Researcher: What is the target, and where does the binder sit?

Modeller: It is a DUF721 domain-containing protein from Porphyromonas, possibly just one domain of it. The binder, an antibody Fv, is modelled across several helices and an adjoining loop. The structures and the effect of each substitution are inferred by computation, not measured.

Researcher: Here are the sequences. I'll call the antibody's heavy and light chains HC and LC, numbering each sequentially.

Target: MEKSEIQKVDQVIRAWLEDEPLMYERLLEVEALEALPQVLGPLYKFLGRSRIHDGVLYLTFNSSVVRSQLSNNKAELLLRLNTAVGAELIRQIVFL

Starting Fv: VH: QVQLVQSGAEVKKPGSSVKVSCKASGYTFRNRMIHWVRQAPGQGLEWMGIISPSSGLTYYNQRFKGRVTITADESTSTAYMELSSLRSEDTAVYYCARQDHFTNGFGYWGQGTLVTVSS VL: DIVMTQTPLSLSVTPGQPASISCRSSQSLLTSEGISLLHWYLQKPGQSPQLLIYKASNRLSGVPDRFSGSGSGTDFTLKISRVEAEDVGVYYCMQTWELPTTFGQGTKLEIK

Here is the predicted structure of the unmutated complex.
Amino acid sequence: MEKSEIQKVDQVIRAWLEDEPLMYERLLEVEALEALPQVLGPLYKFLGRSRIHDGVLYLTFNSSVVRSQLSNNKAELLLRLNTAVGAELIRQIVFL
Amino acid sequence: QVQLVQSGAEVKKPGSSVKVSCKASGYTFRNRMIHWVRQAPGQGLEWMGIISPSSGLTYYNQRFKGRVTITADESTSTAYMELSSLRSEDTAVYYCARQDHFTNGFGYWGQGTLVTVSS
Amino acid sequence: DIVMTQTPLSLSVTPGQPASISCRSSQSLLTSEGISLLHWYLQKPGQSPQLLIYKASNRLSGVPDRFSGSGSGTDFTLKISRVEAEDVGVYYCMQTWELPTTFGQGTKLEIK
């Protein structure tokens, strides 16, 4: 299969997956976690654990100052993550 | 098929407000963010803000300094943009656009709403 | 804010000839996966903008193959291999790497 044909098949599969909520949500979760370095920038180095469950992003940080700063900016963090993914995946952020 | 249909053109006086609607169809409204973009006559595209329809969370271009309010109504699948304290410089075509997951870009745009601000 | 700079701002091209438009961002648009969150739009006269190229180099379904995008990080190029009359309009680059989302100034393409 030529490279252009593989690219077209991948595009069709991804467009089709946008209509399959369960499988699509798992894909979005992976993409959101992979976007954390971009969204957090220099603060990424303080990130401990991260996981998503039922639209909730759970984060831990190794610095109380960073945790506090991000806690005061949850709305922006949420929108930046969903924008990076291009979809409304994350509905809430919880700092543990 | 995805479609965004905006409300009709408006003529406004300086100091008043305008509220433009954007009715979405062909997809699950709460699943995609809506952006608002404007274009003054003969000028480029200027991003105004974004809304998460499912949460109601918004982020605005600071250039508008609290004059813009974006809302969404899930029951009617409609997003709204309200611009207050209108000035002649606010004369523009206002667009809503949906952000796509696969492309990450704005794949679907409303037809645009001309807002004219004149005395 | 990420500043997007397009060159040229105006282009006049003989039909059948190539066209090239440059877009430069004030900072890298790369994700950790090596994808550039840079998109190209065409706004034909009297119409809404339409997406042509997403993520730097991917043609949207239905866009003719004479359009191609290239570049990564901060420097991007849109090429039209053979300009046709229907290609007339204003071309914009746009980044979705951060909020606020920002556009280039636009490049007006005319047929001479």

The first trial is HC R32V. What does that arginine do?

Modeller: It forms a salt bridge with target E18 and both hydrogen bonds to and rests against target Y24. The substitution is predicted to be neutral, so the starting design remains the parent, the best design so far. Valine only grazes target E88, suggesting that the arginine's contacts are dispensable.

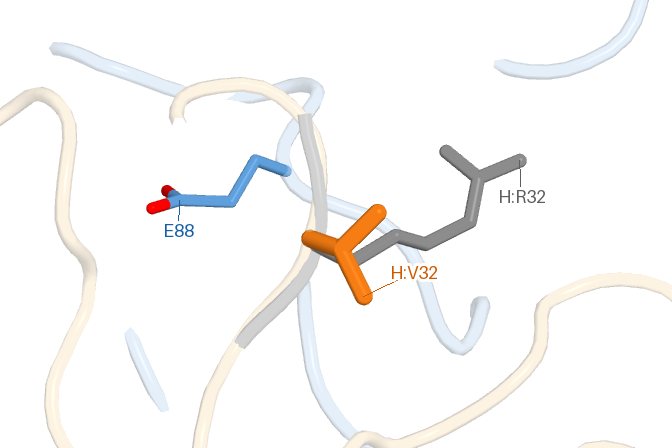
HC R32V near target E88, with the parent overlaid on the variant's pose, the old side chain gray, the new one orange and target residues blue. Dashes in these pictures mark polar contacts in a single prediction; the text goes by what most predictions agree on, which may be fewer bonds.

Researcher: What about HC M33Y/LC Y54W?

Modeller: HC M33 lies against target N82, T83 and G86 through E88, while framework residue LC Y54 hydrogen bonds to target Q11. The pair is predicted to be strongly deleterious and is dropped. No reliable pose emerges. A rigid tyrosine might crowd the target loop, but either substitution could be responsible.

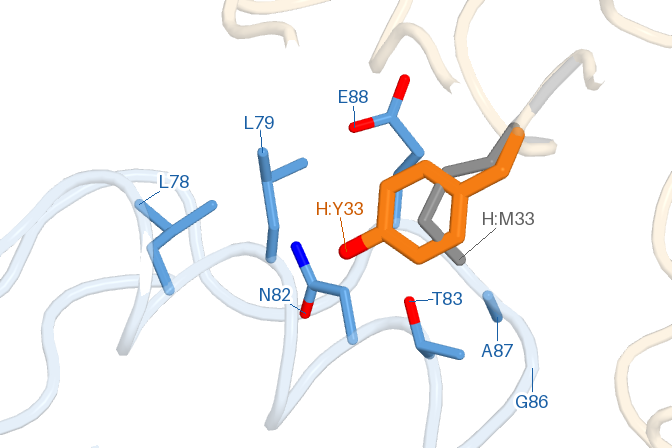
HC M33Y laid onto the parent's pose, near target N82, T83 and G86 through E88.

Researcher: And LC E33V?

Modeller: The glutamate sits against target E34, putting two negative charges together. The variant is predicted to bind more tightly and becomes the parent. Valine still touches target E34, so it probably relieves the repulsion while preserving the contact.

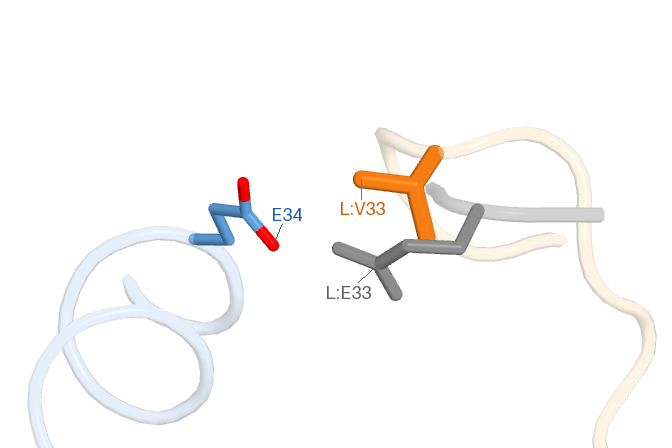
LC E33V beside target E34.

Researcher: How does HC M33T fare?

Modeller: This replaces the methionine spanning target N82, T83 and the following loop. The calculation disfavors it, and methionine stays. Threonine scarcely reaches target E88, and HC S54 loses its backbone hydrogen bond to that residue. A short, branched side chain seems unable to cover the surface that flexible methionine follows.

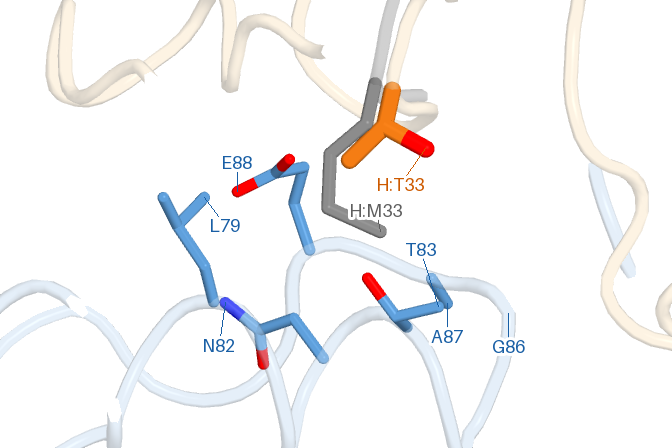
HC M33T with target L79, N82, T83 and G86 through E88.

Researcher: What happens with HC R32K?

Modeller: In this parent, arginine engages target E18 through a salt bridge, packing and a hydrogen bond to its backbone, and also bonds to target Y24. The prediction is essentially unchanged, so arginine remains. Lysine keeps the charge but only brushes target Y24 and E88. As with valine, losing the salt bridge appears to cost little.

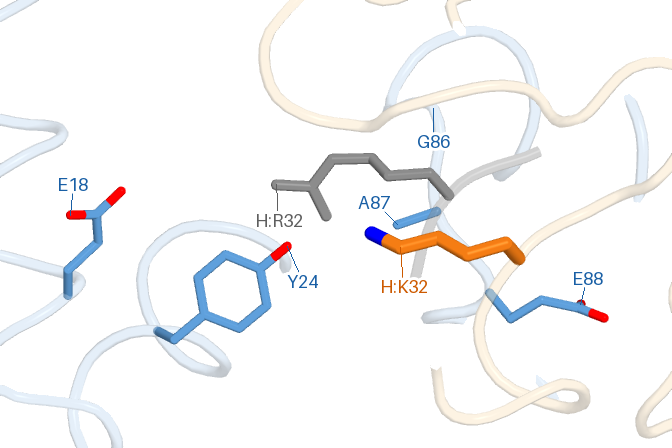
HC R32K near target E18, Y24 and E88.

Researcher: And HC S52N/F102T?

Modeller: HC S52 hydrogen bonds to target E88. HC F102 leans on target R14, and its backbone bonds to target E18. This variant is predicted to bind much more weakly and is set aside. Its pose is too uncertain to read contacts from. Asparagine may fit poorly beside target E88, or the lost ring may matter; the trial cannot separate them.

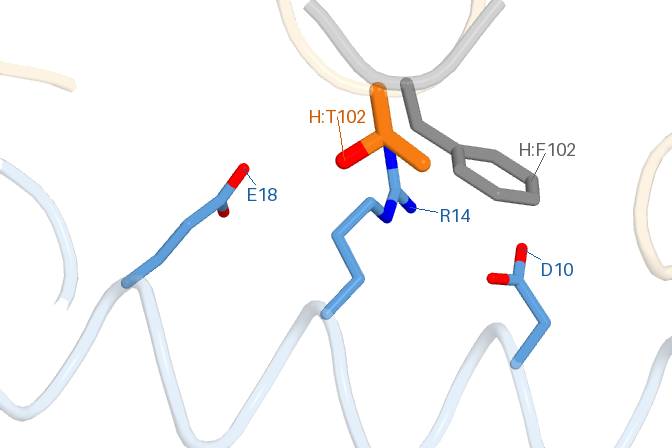
HC F102T with target D10, R14 and E18.

Researcher: What does HC F102Y do?

Modeller: It adds a hydroxyl to the ring lying against target R14. The effect is predicted to be neutral, and the parent keeps phenylalanine. Tyrosine preserves the existing contacts and adds a hydrogen bond to target R14. That bond may merely replace one with water, giving little net gain.

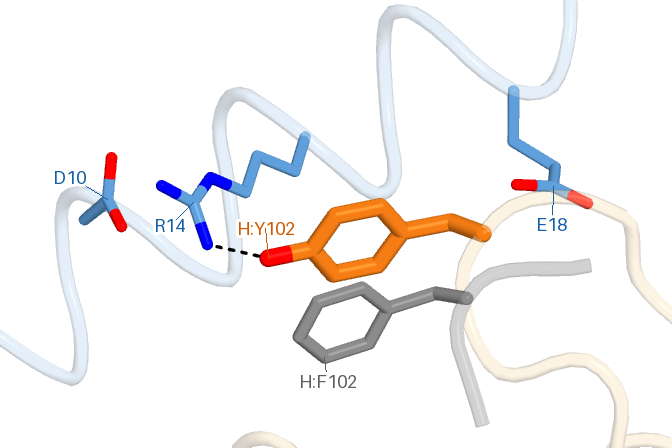
HC F102Y with target D10, R14 and E18.

Researcher: How about HC Q99L?

Modeller: Glutamine hydrogen bonds to the backbone of target T83 and touches target T83 and G86. Leucine is predicted to be deleterious and is not kept. It contacts only target T83, while HC M33 loses contact with target G86 and A87. The amide probably helps hold this end of the helix through a bond that leucine's side chain cannot make.

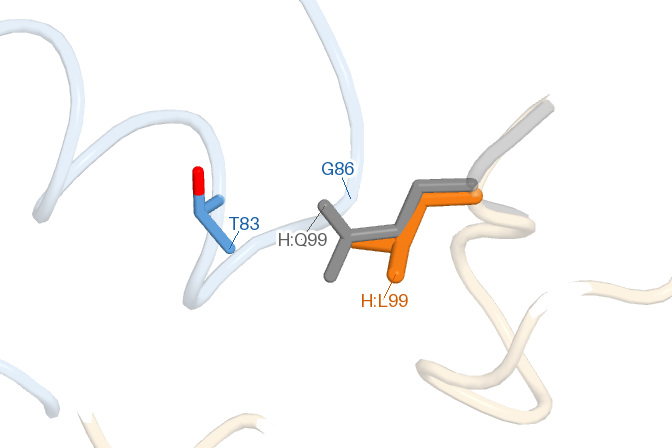
HC Q99L beside target T83 and G86.

Researcher: What of HC N31W/N104D?

Modeller: HC N31 shares a backbone-to-backbone hydrogen bond with target E88, and HC N104 bonds to the backbone of target T83 and A84. The calculation strongly disfavors the pair, leaving the parent unchanged. There is no dependable pose. Tryptophan could be too bulky, or aspartate could repel the backbone carbonyls at the helix end, but neither is tested alone.

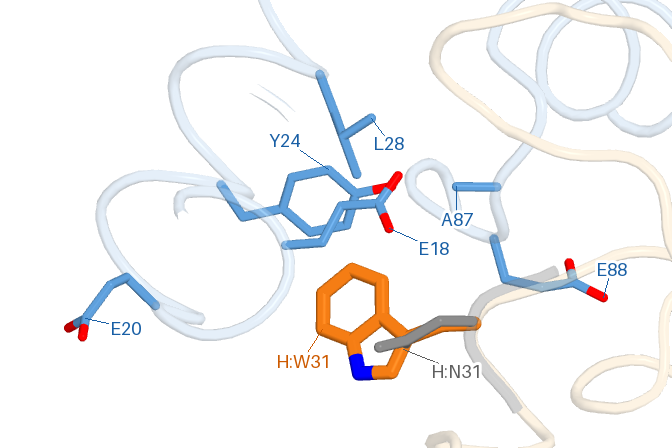
HC N31W near target E18, Y24, L28 and E88.

Researcher: And HC S55L/N104I?

Modeller: HC S55 has no consistent target contact, while HC N104 makes those backbone bonds to target T83 and A84. The combination is predicted to be beneficial, and both substitutions are carried forward. Leucine reaches target L78 and R91, and isoleucine rests on target V85. HC I50 also gains contact with target T83 as HC M33 loses it. Added nonpolar contact plausibly outweighs the lost hydrogen bonds, though neither substitution can take the credit alone.

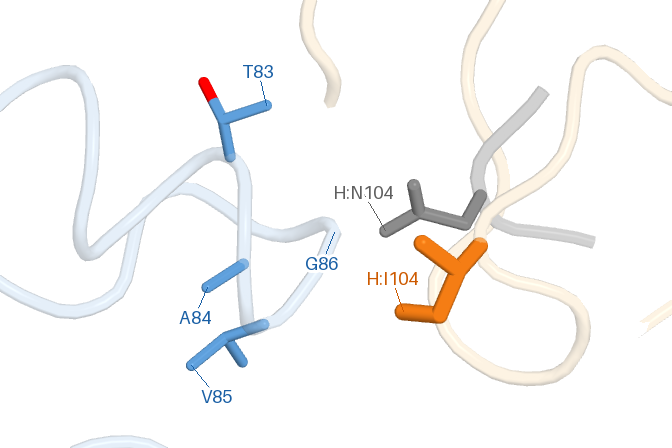
HC N104I with target T83, A84, V85 and G86.

Researcher: What happens with HC H101F?

Modeller: Histidine lies against target Y24 and L28 and hydrogen bonds to the backbone of target V85. Its own backbone bonds to target E18 and G86. The variant is predicted to bind more weakly, so the parent stands. Phenylalanine touches target L17, Y24 and L28 and keeps the G86 bond, but loses the other two. The larger, nonpolar ring may sit less comfortably beside the target's backbone.

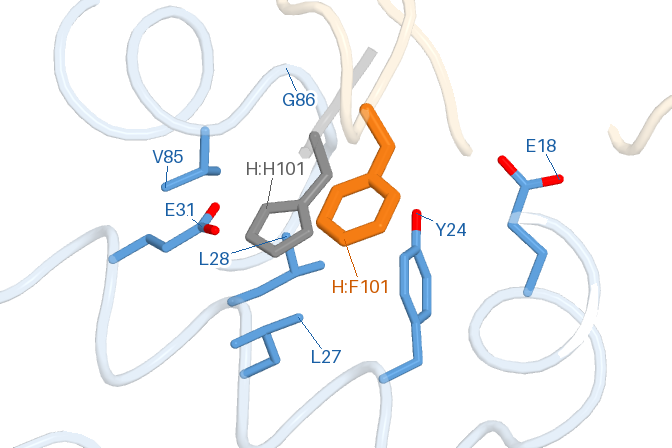
HC H101F among target E18, Y24, L28, V85 and G86.

Researcher: And LC S61N?

Modeller: Serine rests against target Q11. The calculation shows no real preference, and serine is retained. Asparagine hardly touches that glutamine, which suggests that the contact contributes little.

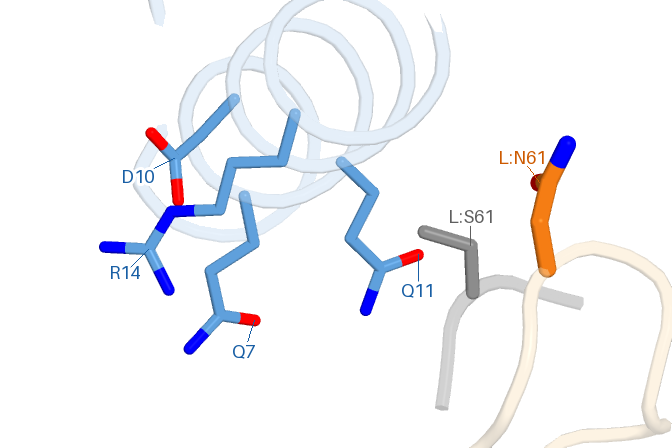
LC S61N near target Q7, D10, Q11 and R14.

Researcher: What does HC S54G change?

Modeller: Serine hydrogen bonds to target E88 through both its hydroxyl and its backbone. Glycine is favored by the calculation and joins the parent. The backbone bond survives, and target E88 gains a salt bridge with HC R30, plus packing and a backbone hydrogen bond from HC L55. Glycine's small size and flexibility probably let the binder's loop settle around the glutamate.

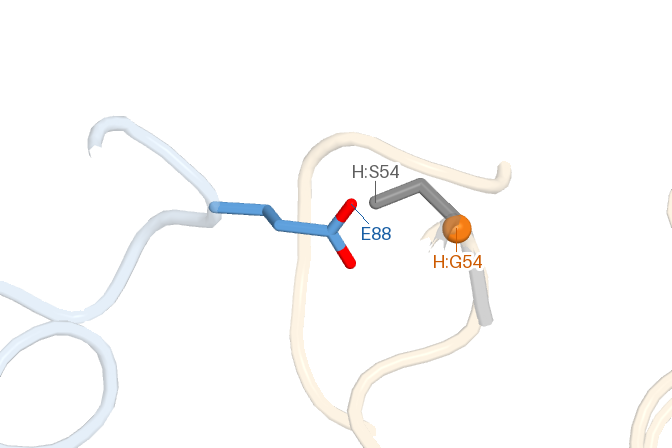
HC S54G beside target E88.

Researcher: How does HC T58W fare?

Modeller: Threonine makes only glancing contact with target L79. Tryptophan is predicted to be strongly deleterious and is discarded. No trustworthy pose results, and so slight an original contact does not explain the loss. Perhaps the large ring disturbs the neighbouring binder loop.

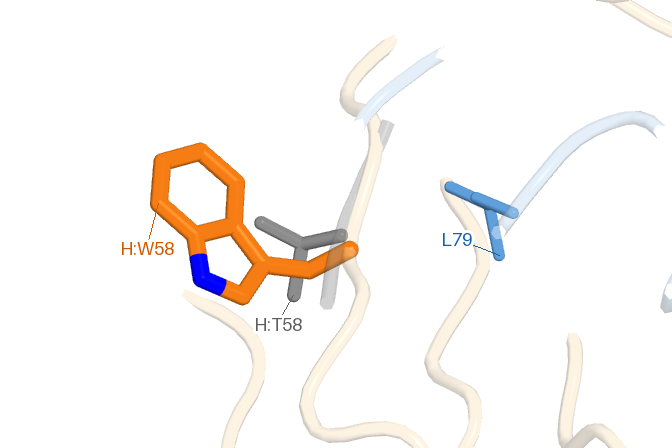
HC T58W laid onto the parent's pose, near target L79.

Researcher: What about HC M33I/I104H?

Modeller: HC M33 now touches target N82, A87 and E88, and HC I104 touches target V85. Much weaker binding is predicted, so neither substitution is kept. HC I33 contacts target N82 and T83 but misses the loop, while HC H104 bonds to the backbone of target T83 and A84. The salt bridge from HC R30 to target E88 disappears. Poorer loop coverage would fit the HC M33T result, although the histidine may also contribute.

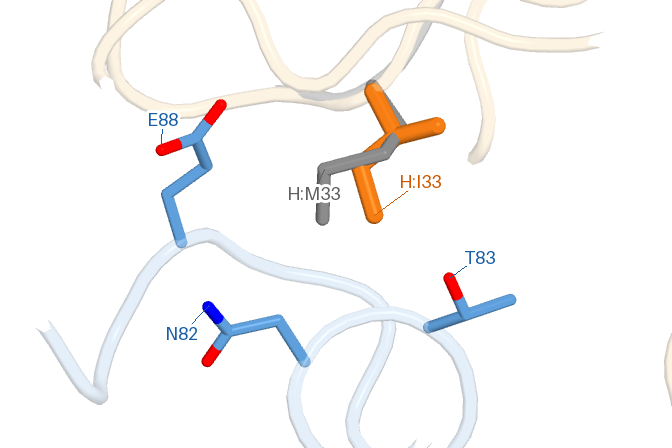
HC M33I near target N82, T83 and E88, with the parent overlaid on the variant's pose.

Researcher: And HC G54R?

Modeller: Glycine contributes a backbone hydrogen bond to target E88. Arginine is disfavored by the calculation, so glycine stays. Arginine adds its own contacts with target E88, but HC R30 and L55 lose theirs. Taken with serine, this suggests that a side chain here hinders the neighbours' access to the glutamate.

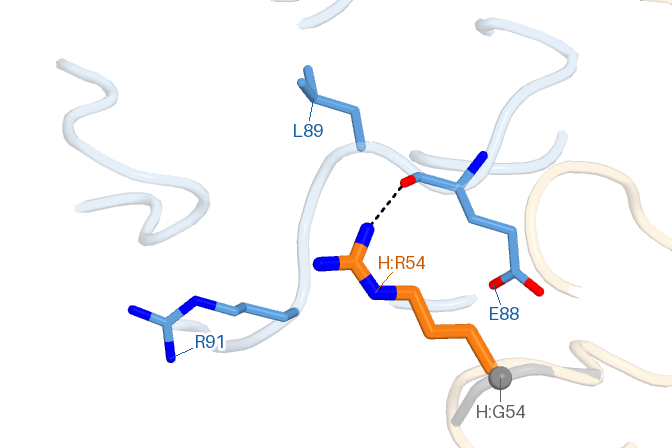
HC G54R near target E88, L89 and R91, with the parent overlaid on the variant's pose.

Researcher: What does HC H101P do?

Modeller: In this parent, histidine touches target L28 and hydrogen bonds to target E31 and the backbone of V85 and G86. Proline is predicted to be beneficial and is carried forward. It gives up those bonds and simply rests on target G86. Meanwhile, HC M33 regains contact with target G86, and HC R98 forms a salt bridge with target E18. Since phenylalanine is disfavored, nonpolar character alone is an unlikely explanation. Compact, rigid proline may instead hold the binder's loop in a suitable shape.

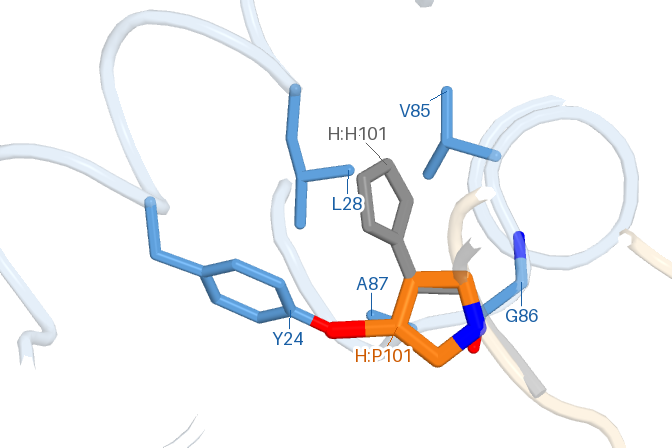
HC H101P near target Y24, L28, V85 and G86, with the parent overlaid on the variant's pose.

Researcher: Which design is best overall?

Modeller: The one carrying HC S54G/S55L/H101P/N104I and LC E33V. It is predicted to bind much more tightly than the starting design, and its interface is modelled with confidence.

Its sequence is: VH: QVQLVQSGAEVKKPGSSVKVSCKASGYTFRNRMIHWVRQAPGQGLEWMGIISPGLGLTYYNQRFKGRVTITADESTSTAYMELSSLRSEDTAVYYCARQDPFTIGFGYWGQGTLVTVSS VL: DIVMTQTPLSLSVTPGQPASISCRSSQSLLTSVGISLLHWYLQKPGQSPQLLIYKASNRLSGVPDRFSGSGSGTDFTLKISRVEAEDVGVYYCMQTWELPTTFGQGTKLEIK

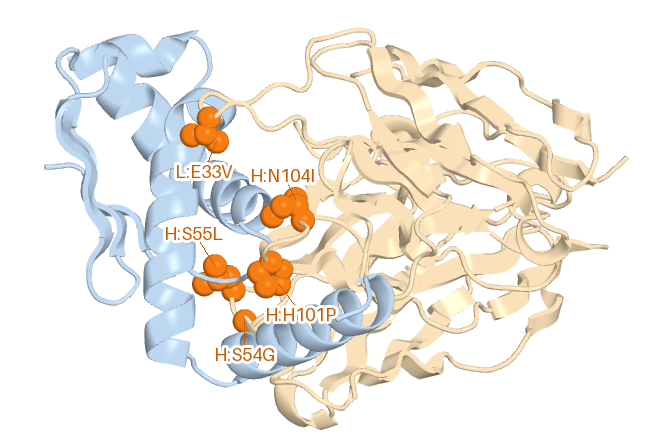
The final complex, with the target pale blue, the binder pale orange and side chains that differ from the start as orange spheres.

Researcher: So what does this target want from a binder?

Modeller: The predictions favor a close fit around the target's G86 to E88 loop and the helix before it. Target E88 takes a salt bridge from HC R30 and hydrogen bonds from HC S52 and the backbones of HC N31, G54 and L55. Among the residues tried, the calculation prefers glycine at HC 54, flexible methionine at HC 33, hydrogen-bonding glutamine at HC 99 and proline at HC 101.

Around that centre, it favors nonpolar side chains. HC L55 and I104, supported only as a pair, meet target R91 and V85, while HC I50, HC L57 and LC L99 cover the helix around target L79. Beside target E34, uncharged valine is preferred at LC 33.

The predictions argue against an acid facing target E34, shortening HC 33, removing the amide at HC 99, and bulky replacements at HC 54, 58 or 101. They are more tolerant at HC 32 and LC 61, and accept either phenylalanine or tyrosine at HC 102.